# Substitutions in a minibinder against UPF0125 protein CMD83_18790

The target is UPF0125 protein CMD83_18790, from a Gammaproteobacteria bacterium.

Target sequence: MRSANGRTSSMAAEGSVLPVEVAFGLPDAQVVIELSVPEGTTLGEALERADLQRFFPDIDFGSLPKGIFGEVRPADTVLAAHDRVEVYRPVERDPKRARRERVAAEREAARRG

Starting binder sequence: MSEEEKRIIRRREIRRLFFDVFLKLPEKGGPNYLDLLEKIPLEELEEEFKDKSLEEVEKELKKIIEKYLEEQ

The predicted pose of the binder on its target:
């Protein structure tokens, strides 16, 4: 109650802003973008502000699943302070390649010793 | 702050570290992140890690992930 006078110096700021993050990565390139967004900002709005397309022009982010702390969430999800929006990278479309990678990993694990 | 709020904050810290560790794994042997999150018992680990530093938690998470990957 005594320290309330410290806020009068910046009355131009509307409402509360929340610190949030947006994260995406490929094995060789990871981006974490820190944002300050108004209360009520949604997951989709935070993604628009982050503009991941500039960093990864070949990826269609609109088609990828998105979530918060490992849970897939719709774009109209309202964010809380310190939320991290996650965009999950594309799934391999070649099932034969995915199977070969699993078999190769099993062979390498069997050889390691 | 309340005990519930502390628990929520700690769970989020652990999940943030878990994602950061996964983002740095090489593509070779790169599992689906959501599948591993489902199989690793983070609620139980939250209790085990409650008194540990974030540096210690990160080391333990790396060990747990490596052990899981070795078990197929």
């Amino acid at each position: 109650m005594r320290s309330a006078n410290g806020r009068t110096s910046s009355m131009a700021a509307e409402g509360s802003v929340l610190p949030v993050e947006v994260a995406f990565g490929l094995p060789d390139a990871q981006v974490v973008i820190e944002l300050s967004v108004p209360e009520g900002t949604t997951l989709g709005e935070a993604l628009e502000r982050a503009d991941l397309q500039r960093f990864f022009p070949d990826i269609d982010f609109g088609s990828l699943p998105k979530g918060i702390f490992g849970e897939v969430r719709p774009a109209d999800t309202v964010l809380a302070a310190h939320d991290r929006v996650e965009v999950y990278r594309p799934v391999e479309r070649d099932p034969k390649r995915a199977r070969r990678e699993r078999v190769a990993a099993e062979r390498e694990a069997a050889r390691r010793g | 702050m309340s005990e519930e709020e502390k628990r929520i904050i700690r769970r989020r810290e652990i999940r943030r570290l878990f994602f950061d560790v996964f983002l740095k794994l090489p593509e070779k042997g790169g599992p689906n992140y959501l599948d591993l999150l489902e199989k690793i018992p983070l609620e139980e680990l939250e209790e085990e890690f409650k008194d540990k530093s974030l540096e210690e938690v990160e080391k333990e998470l790396k060990k747990i992930i490596e052990k899981y990957l070795e078990e197929q």

However plausible, all structures and binding effects here are computed predictions, not measurements.

## Round 1: p.Phe22Tyr

Phe22, in the binder's first helix, only grazes target Arg89. As a variant of the starting design, p.Phe22Tyr is predicted to be a stronger binder. Tyr22 rests against Arg89, perhaps because its hydroxyl-bearing ring better suits a guanidinium group. This variant becomes the template, the best design so far and the basis for further substitution.

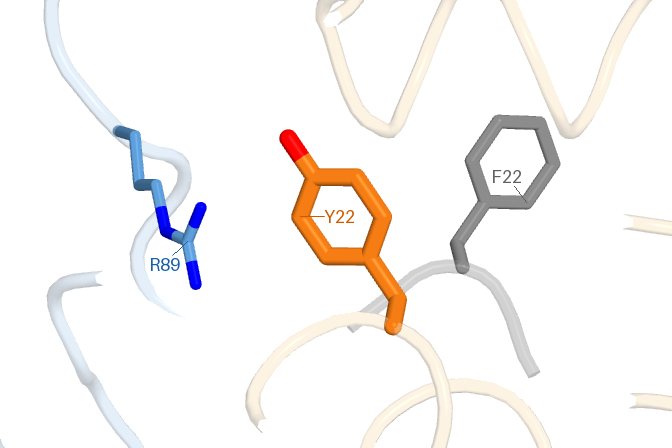
Substitution p.Phe22Tyr beside target Arg89, with the old side chain gray, the new one orange and the target blue. In every panel, a dashed line is a polar contact in that particular model; a bond that most other predictions lack is treated as absent in the text.

## Round 2: p.Gly30Ala + p.Leu34Asp

Binder loop residue Gly30 brushes target Arg97, while Leu34 in helix 2 covers target Val72 and Tyr88. The variant is expected to lose affinity, so the template stays. Ala30 skims target Arg89, and Asp34 gives up both hydrophobic contacts and lies near target Glu101. Lost packing and charge repulsion are likely costs, though neither substitution is tested alone.

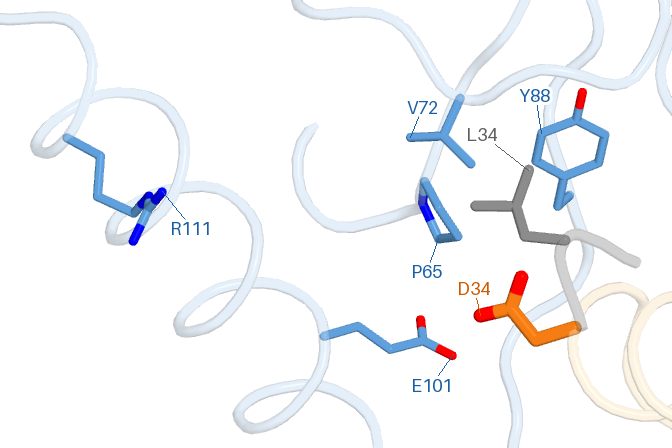
Substitution p.Leu34Asp with target Pro65, Val72, Tyr88, Glu101 and Arg111.

## Round 3: p.Glu38Lys

Glu38, in binder helix 2, has no lasting partner on the target. With p.Glu38Lys installed, the binder is predicted to be about equivalent, and the template is unchanged. Lysine finds no partner either, which probably explains why reversing the charge matters so little.

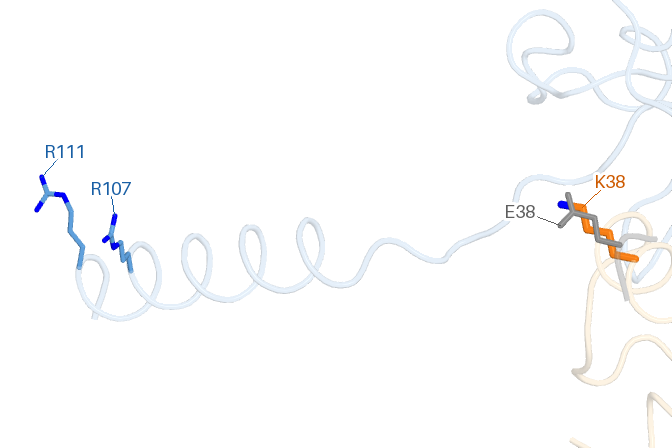
Substitution p.Glu38Lys with target Arg107 and Arg111.

## Round 4: p.Glu38Gln

The same unengaged glutamate now becomes a neutral amide. The variant is modelled as about as good a binder as the template, which keeps Glu38. Gln38 also forms no stable contact, so this position appears indifferent to charge.

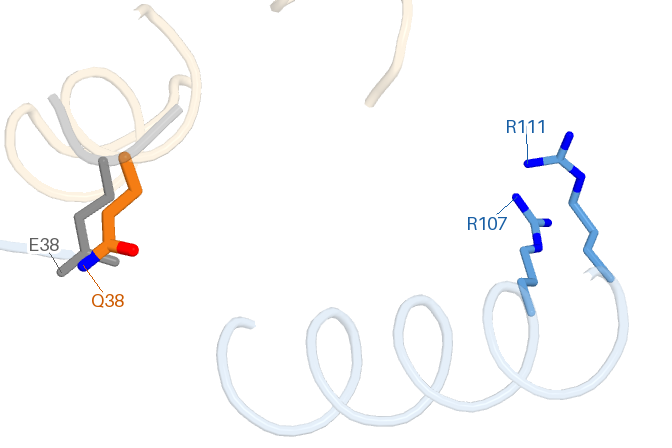
Substitution p.Glu38Gln with target Arg107 and Arg111.

## Round 5: p.Phe19Ile

Phe19, in binder helix 1, nestles against target Ala23, Glu86 and Tyr88. As a variant of the template, p.Phe19Ile is a weaker predicted binder and is dropped. The complex cannot be modelled reliably, leaving the new contacts unknown. A smaller, branched side chain may fail to fill the space the ring occupies.

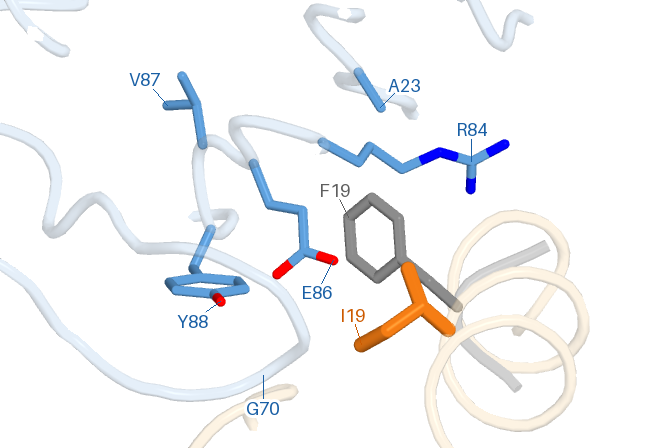
Substitution p.Phe19Ile amid target residues including Ala23, Glu86 and Tyr88.

## Round 6: p.Arg16Phe

Arg16, in binder helix 1, forms a salt bridge with target Glu21. Despite their like charges, it also lies against target Arg84, sharing a backbone hydrogen bond. The variant is expected to lose affinity and is set aside. Its placement on the target is uncertain, but phenylalanine cannot form the salt bridge, a plausible cost.

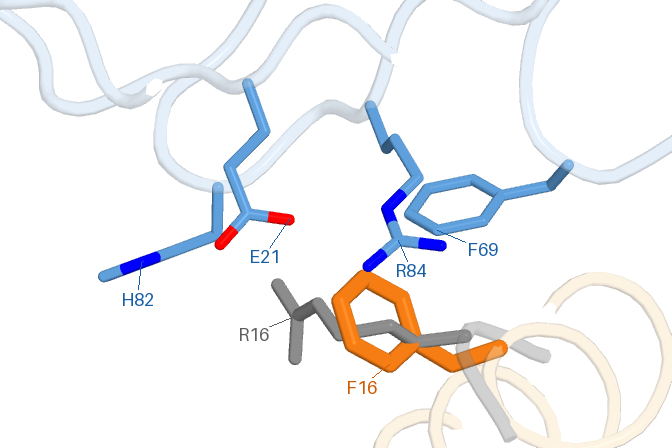
Substitution p.Arg16Phe with target Glu21, Phe69, His82 and Arg84.

## Round 7: p.Leu23Val + p.Leu37Ala

Binder Leu23, in helix 1, touches target Phe24, Gly25 and Gln30 and has a backbone hydrogen bond to Arg89. Binder Leu37, in helix 2, meets target Gly70. With both substitutions installed, the binder is predicted to be superior and becomes the template.

Val23 retains the Gly25 contact and the hydrogen bond, while Ala37 hardly reaches Gly70. Smaller side chains might let the helices settle more comfortably, but the reduced contacts do not themselves explain the gain.

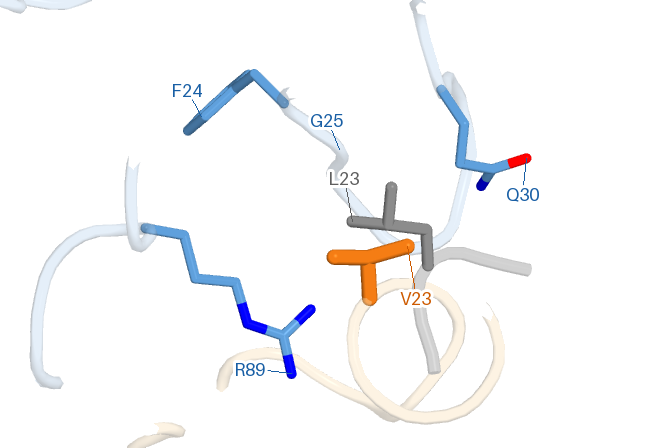
Substitution p.Leu23Val with target Phe24, Gly25, Gln30 and Arg89.

## Round 8: p.Glu27Gly

Glu27, in the binder loop after helix 1, leans on target Arg89. The variant is computed to be a worse binder than the template and is discarded. Gly27 makes only glancing contact with target Pro27 and Arg89. Removing the side chain probably sacrifices packing and may loosen the loop.

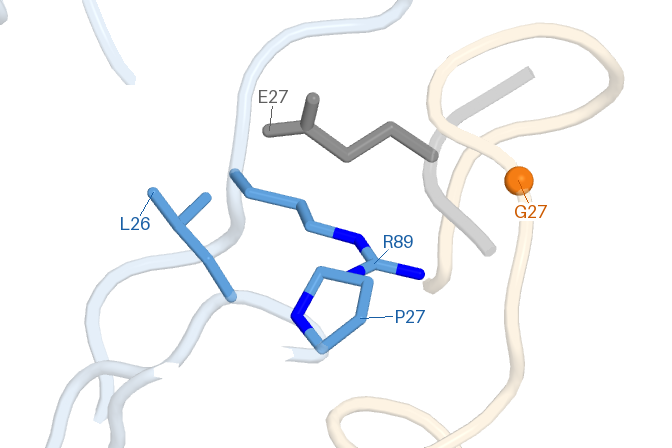
Substitution p.Glu27Gly with target Leu26, Pro27 and Arg89.

## Round 9: p.Lys24Leu

Lys24, at the end of binder helix 1, lies against target Gln30. This variant of the template is a weaker binder in the prediction, so lysine stays. Leu24 still touches Gln30, and the contacts do not explain the loss. The site may simply prefer a polar side chain.

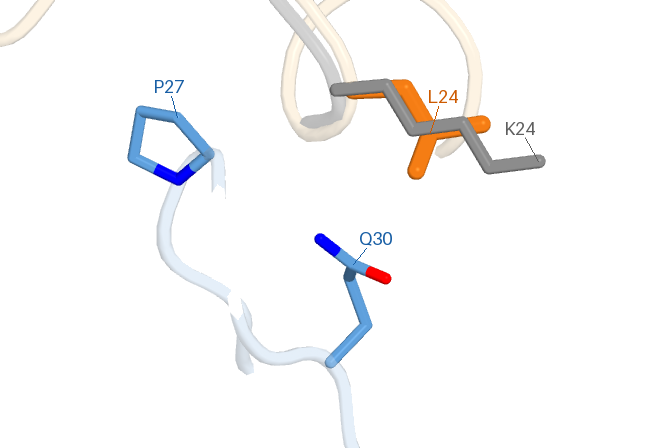
Substitution p.Lys24Leu with target Pro27 and Gln30.

## Round 10: p.Lys28Asn + p.Glu70Gln

Neither Lys28 in the binder's loop nor Glu70 in its fourth helix consistently touches the target. The variant is expected to lose affinity and is not kept. Both new amides are similarly unengaged, so direct contacts offer no explanation.

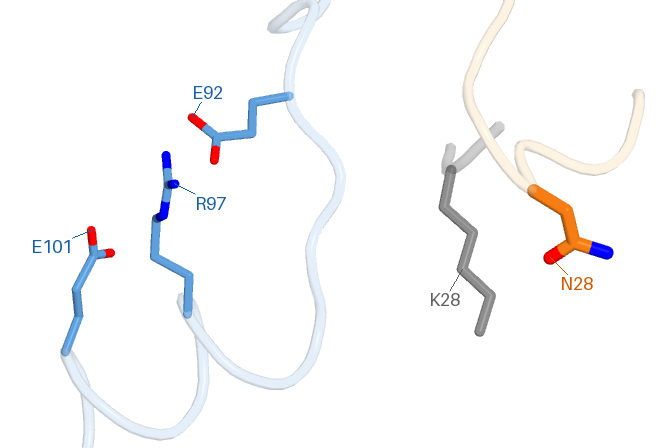
Substitution p.Lys28Asn with target Glu92, Arg97 and Glu101.

## Round 11: p.Arg16Lys + p.Asp35Glu

Binder Arg16 pairs with target Glu21, touches target Phe69 and Arg84, and hydrogen-bonds to the backbone of target His82. Asp35, in binder helix 2, has no regular partner. With both substitutions installed, the binder is predicted to be roughly equivalent, and the template stands.

Lys16 keeps those partners except His82, and Glu35 gains a salt bridge to target Arg97. Meanwhile, binder Arg12 loses its bridge to target Asp83. The gains and losses may cancel.

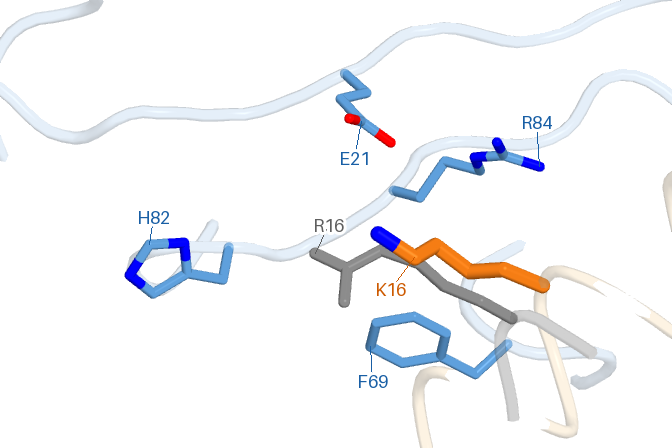
Substitution p.Arg16Lys with target Glu21, Phe69, His82 and Arg84.

## Round 12: p.Phe19Ile + p.Val23Leu

Binder Phe19 contacts target Ala23, Phe24, Glu86 and Tyr88, while binder Val23 meets target Gly25 and Arg89. The variant is modelled as a far worse binder than the template and is rejected. No trustworthy arrangement of the complex emerges. Losing the ring probably hurts, as in round 5, and restoring leucine may add to the cost.

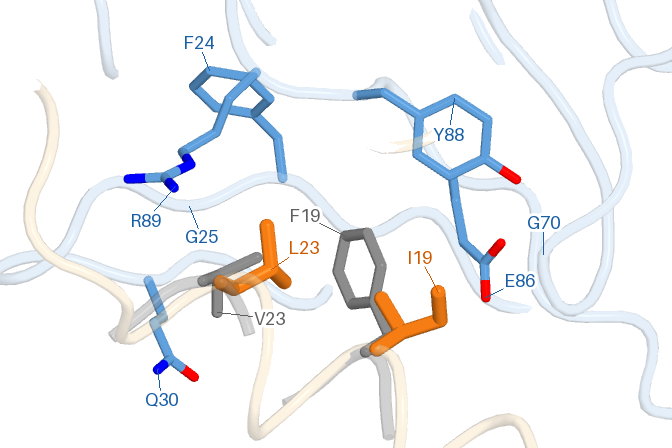
Substitutions p.Phe19Ile + p.Val23Leu amid target residues including Phe24, Gly25, Glu86 and Tyr88.

## Round 13: p.Val23Thr + p.Lys24Phe

Binder Val23 touches target Gly25 and shares a backbone hydrogen bond with target Arg89, while its neighbor Lys24 meets target Gln30. This variant of the template is predicted to bind more weakly and is dropped.

Thr23 preserves valine's contacts, but Phe24 leaves Gln30 and just brushes target Pro27. Together with round 9, this suggests that hydrophobic replacements suit position 24 poorly, although threonine could also contribute.

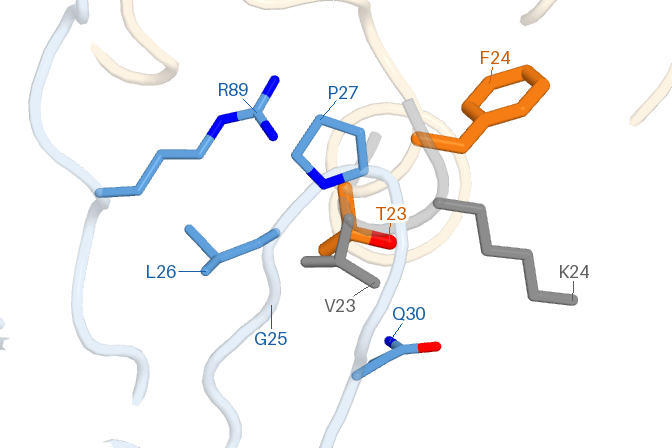
Substitutions p.Val23Thr + p.Lys24Phe with target Gly25, Leu26, Pro27, Gln30 and Arg89.

## Round 14: p.Arg16Lys + p.Leu34Gln

Binder Arg16 engages target Glu21, Phe69, His82 and Arg84, and binder Leu34 covers target Pro65, Val72 and Tyr88. The variant is expected to gain affinity and becomes the template.

Of those partners, Lys16 keeps Phe69 and Arg84, and Gln34 only Val72. Elsewhere, binder Arg15 gains a salt bridge to target Glu71, while binder Arg12 loses its bridge to target Asp83. The new pairing may help. Lys16 also appears in the neutral round 11, which hints at a role for Gln34 without isolating it.

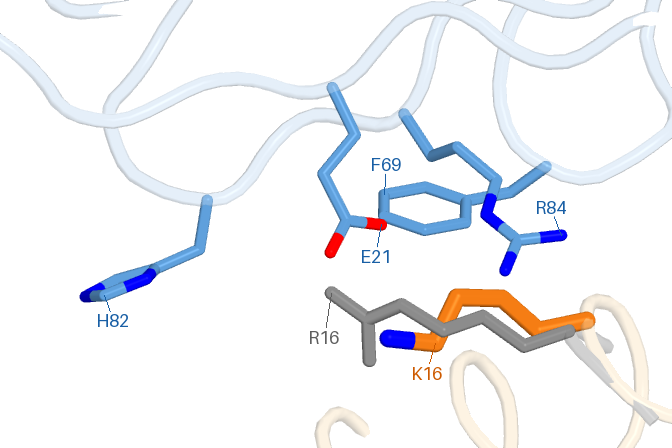
Substitution p.Arg16Lys beside target Glu21, Phe69, His82 and Arg84.

## Round 15: p.Pro26Met + p.Glu27Gly

In the binder's loop, Pro26 makes a backbone hydrogen bond to target Arg89. Adjacent Glu27 touches target Pro27 and Arg89, near the like charge of target Glu92. With both substitutions installed, the binder is predicted to be far inferior, and the template is retained.

Met26 scarcely reaches Arg89. Although Gly27 gains a backbone bond to that arginine, binder Tyr22 and Leu25 lose their hold on it. Binder Val23 picks up target Leu26, but binder Lys24 leaves target Gln30. Removing proline while adding glycine probably relaxes a loop whose shape supports several contacts.

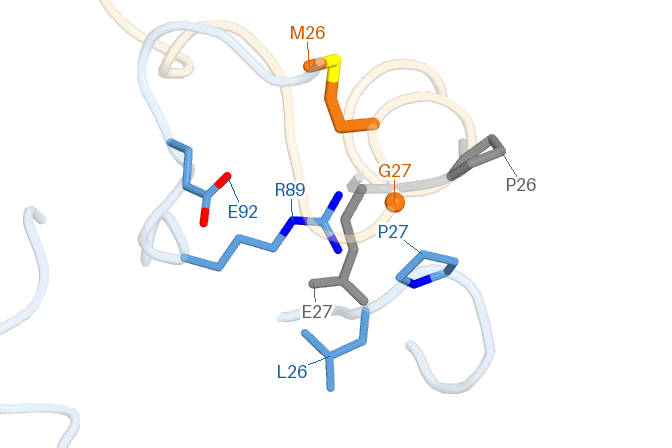
Substitutions p.Pro26Met + p.Glu27Gly with target Leu26, Pro27, Arg89 and Glu92.

## Round 16: p.Pro41Gln

Pro41, in the loop between binder helices 2 and 3, makes no persistent contact with the target. The variant is computed to be a far better binder than the template and replaces it. Gln41 also stays clear of the target, so its contacts cannot explain the gain. Releasing proline's backbone constraint might let the helices sit more favorably.

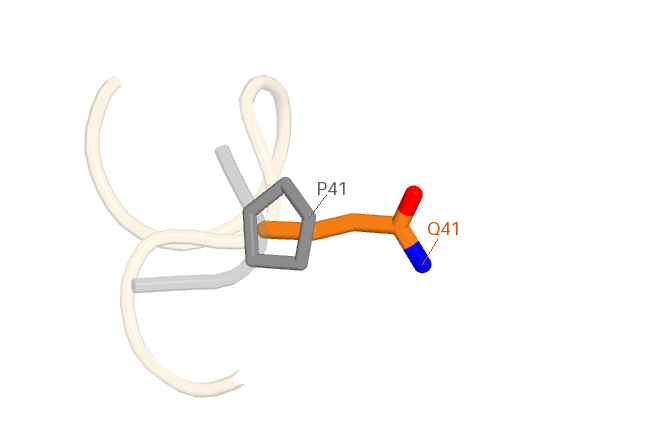
Substitution p.Pro41Gln, with the old binder laid onto the new pose and no target residue near enough to draw.

## What this target wants from a binder

The best design overall carries p.Arg16Lys + p.Phe22Tyr + p.Leu23Val + p.Leu34Gln + p.Leu37Ala + p.Pro41Gln. It is predicted to bind far better than the starting design, and its interface is modelled with confidence.

Final binder sequence: MSEEEKRIIRRREIRKLFFDVYVKLPEKGGPNYQDLAEKIQLEELEEEFKDKSLEEVEKELKKIIEKYLEEQ

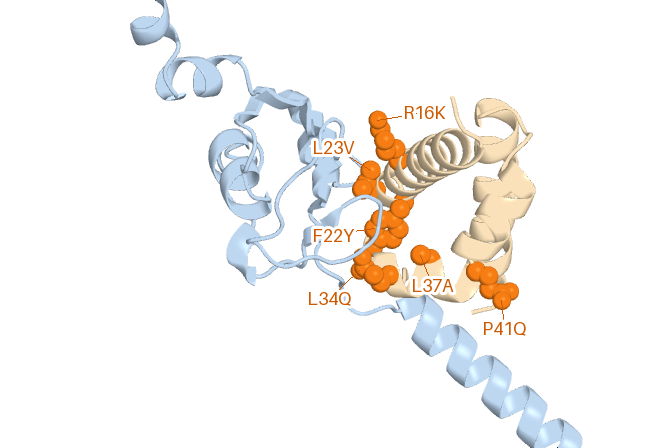
The final complex, with the target pale blue, the binder pale orange and side chains that differ from the start as orange spheres.

The predictions favor an interface carried by binder helix 1, with an aromatic ring at position 19 against target Ala23, Phe24, Glu86 and Tyr88. Complementary charges surround it. Lysine or arginine at binder position 16 can pair with target Glu21, and in the final model binder Arg11 and Arg15 pair with target Glu71, and binder Asp20 with target Arg84.

They also favor enclosing target Arg89 with the binder's Tyr22 and Glu27 side chains and with backbone bonds from its Val23, Leu25 and Pro26. Binder helix 2 adds Tyr33 and Gln34 against target Tyr88. The compact binder residues Val23 and Ala37 are favored as a pair, as is glutamine over proline at position 41, outside the interface.

In the binder, the predictions discourage isoleucine at 19, phenylalanine at 16, hydrophobic residues at 24, glycine at 27 (especially with Pro26 replaced) and probably a negative charge at 34.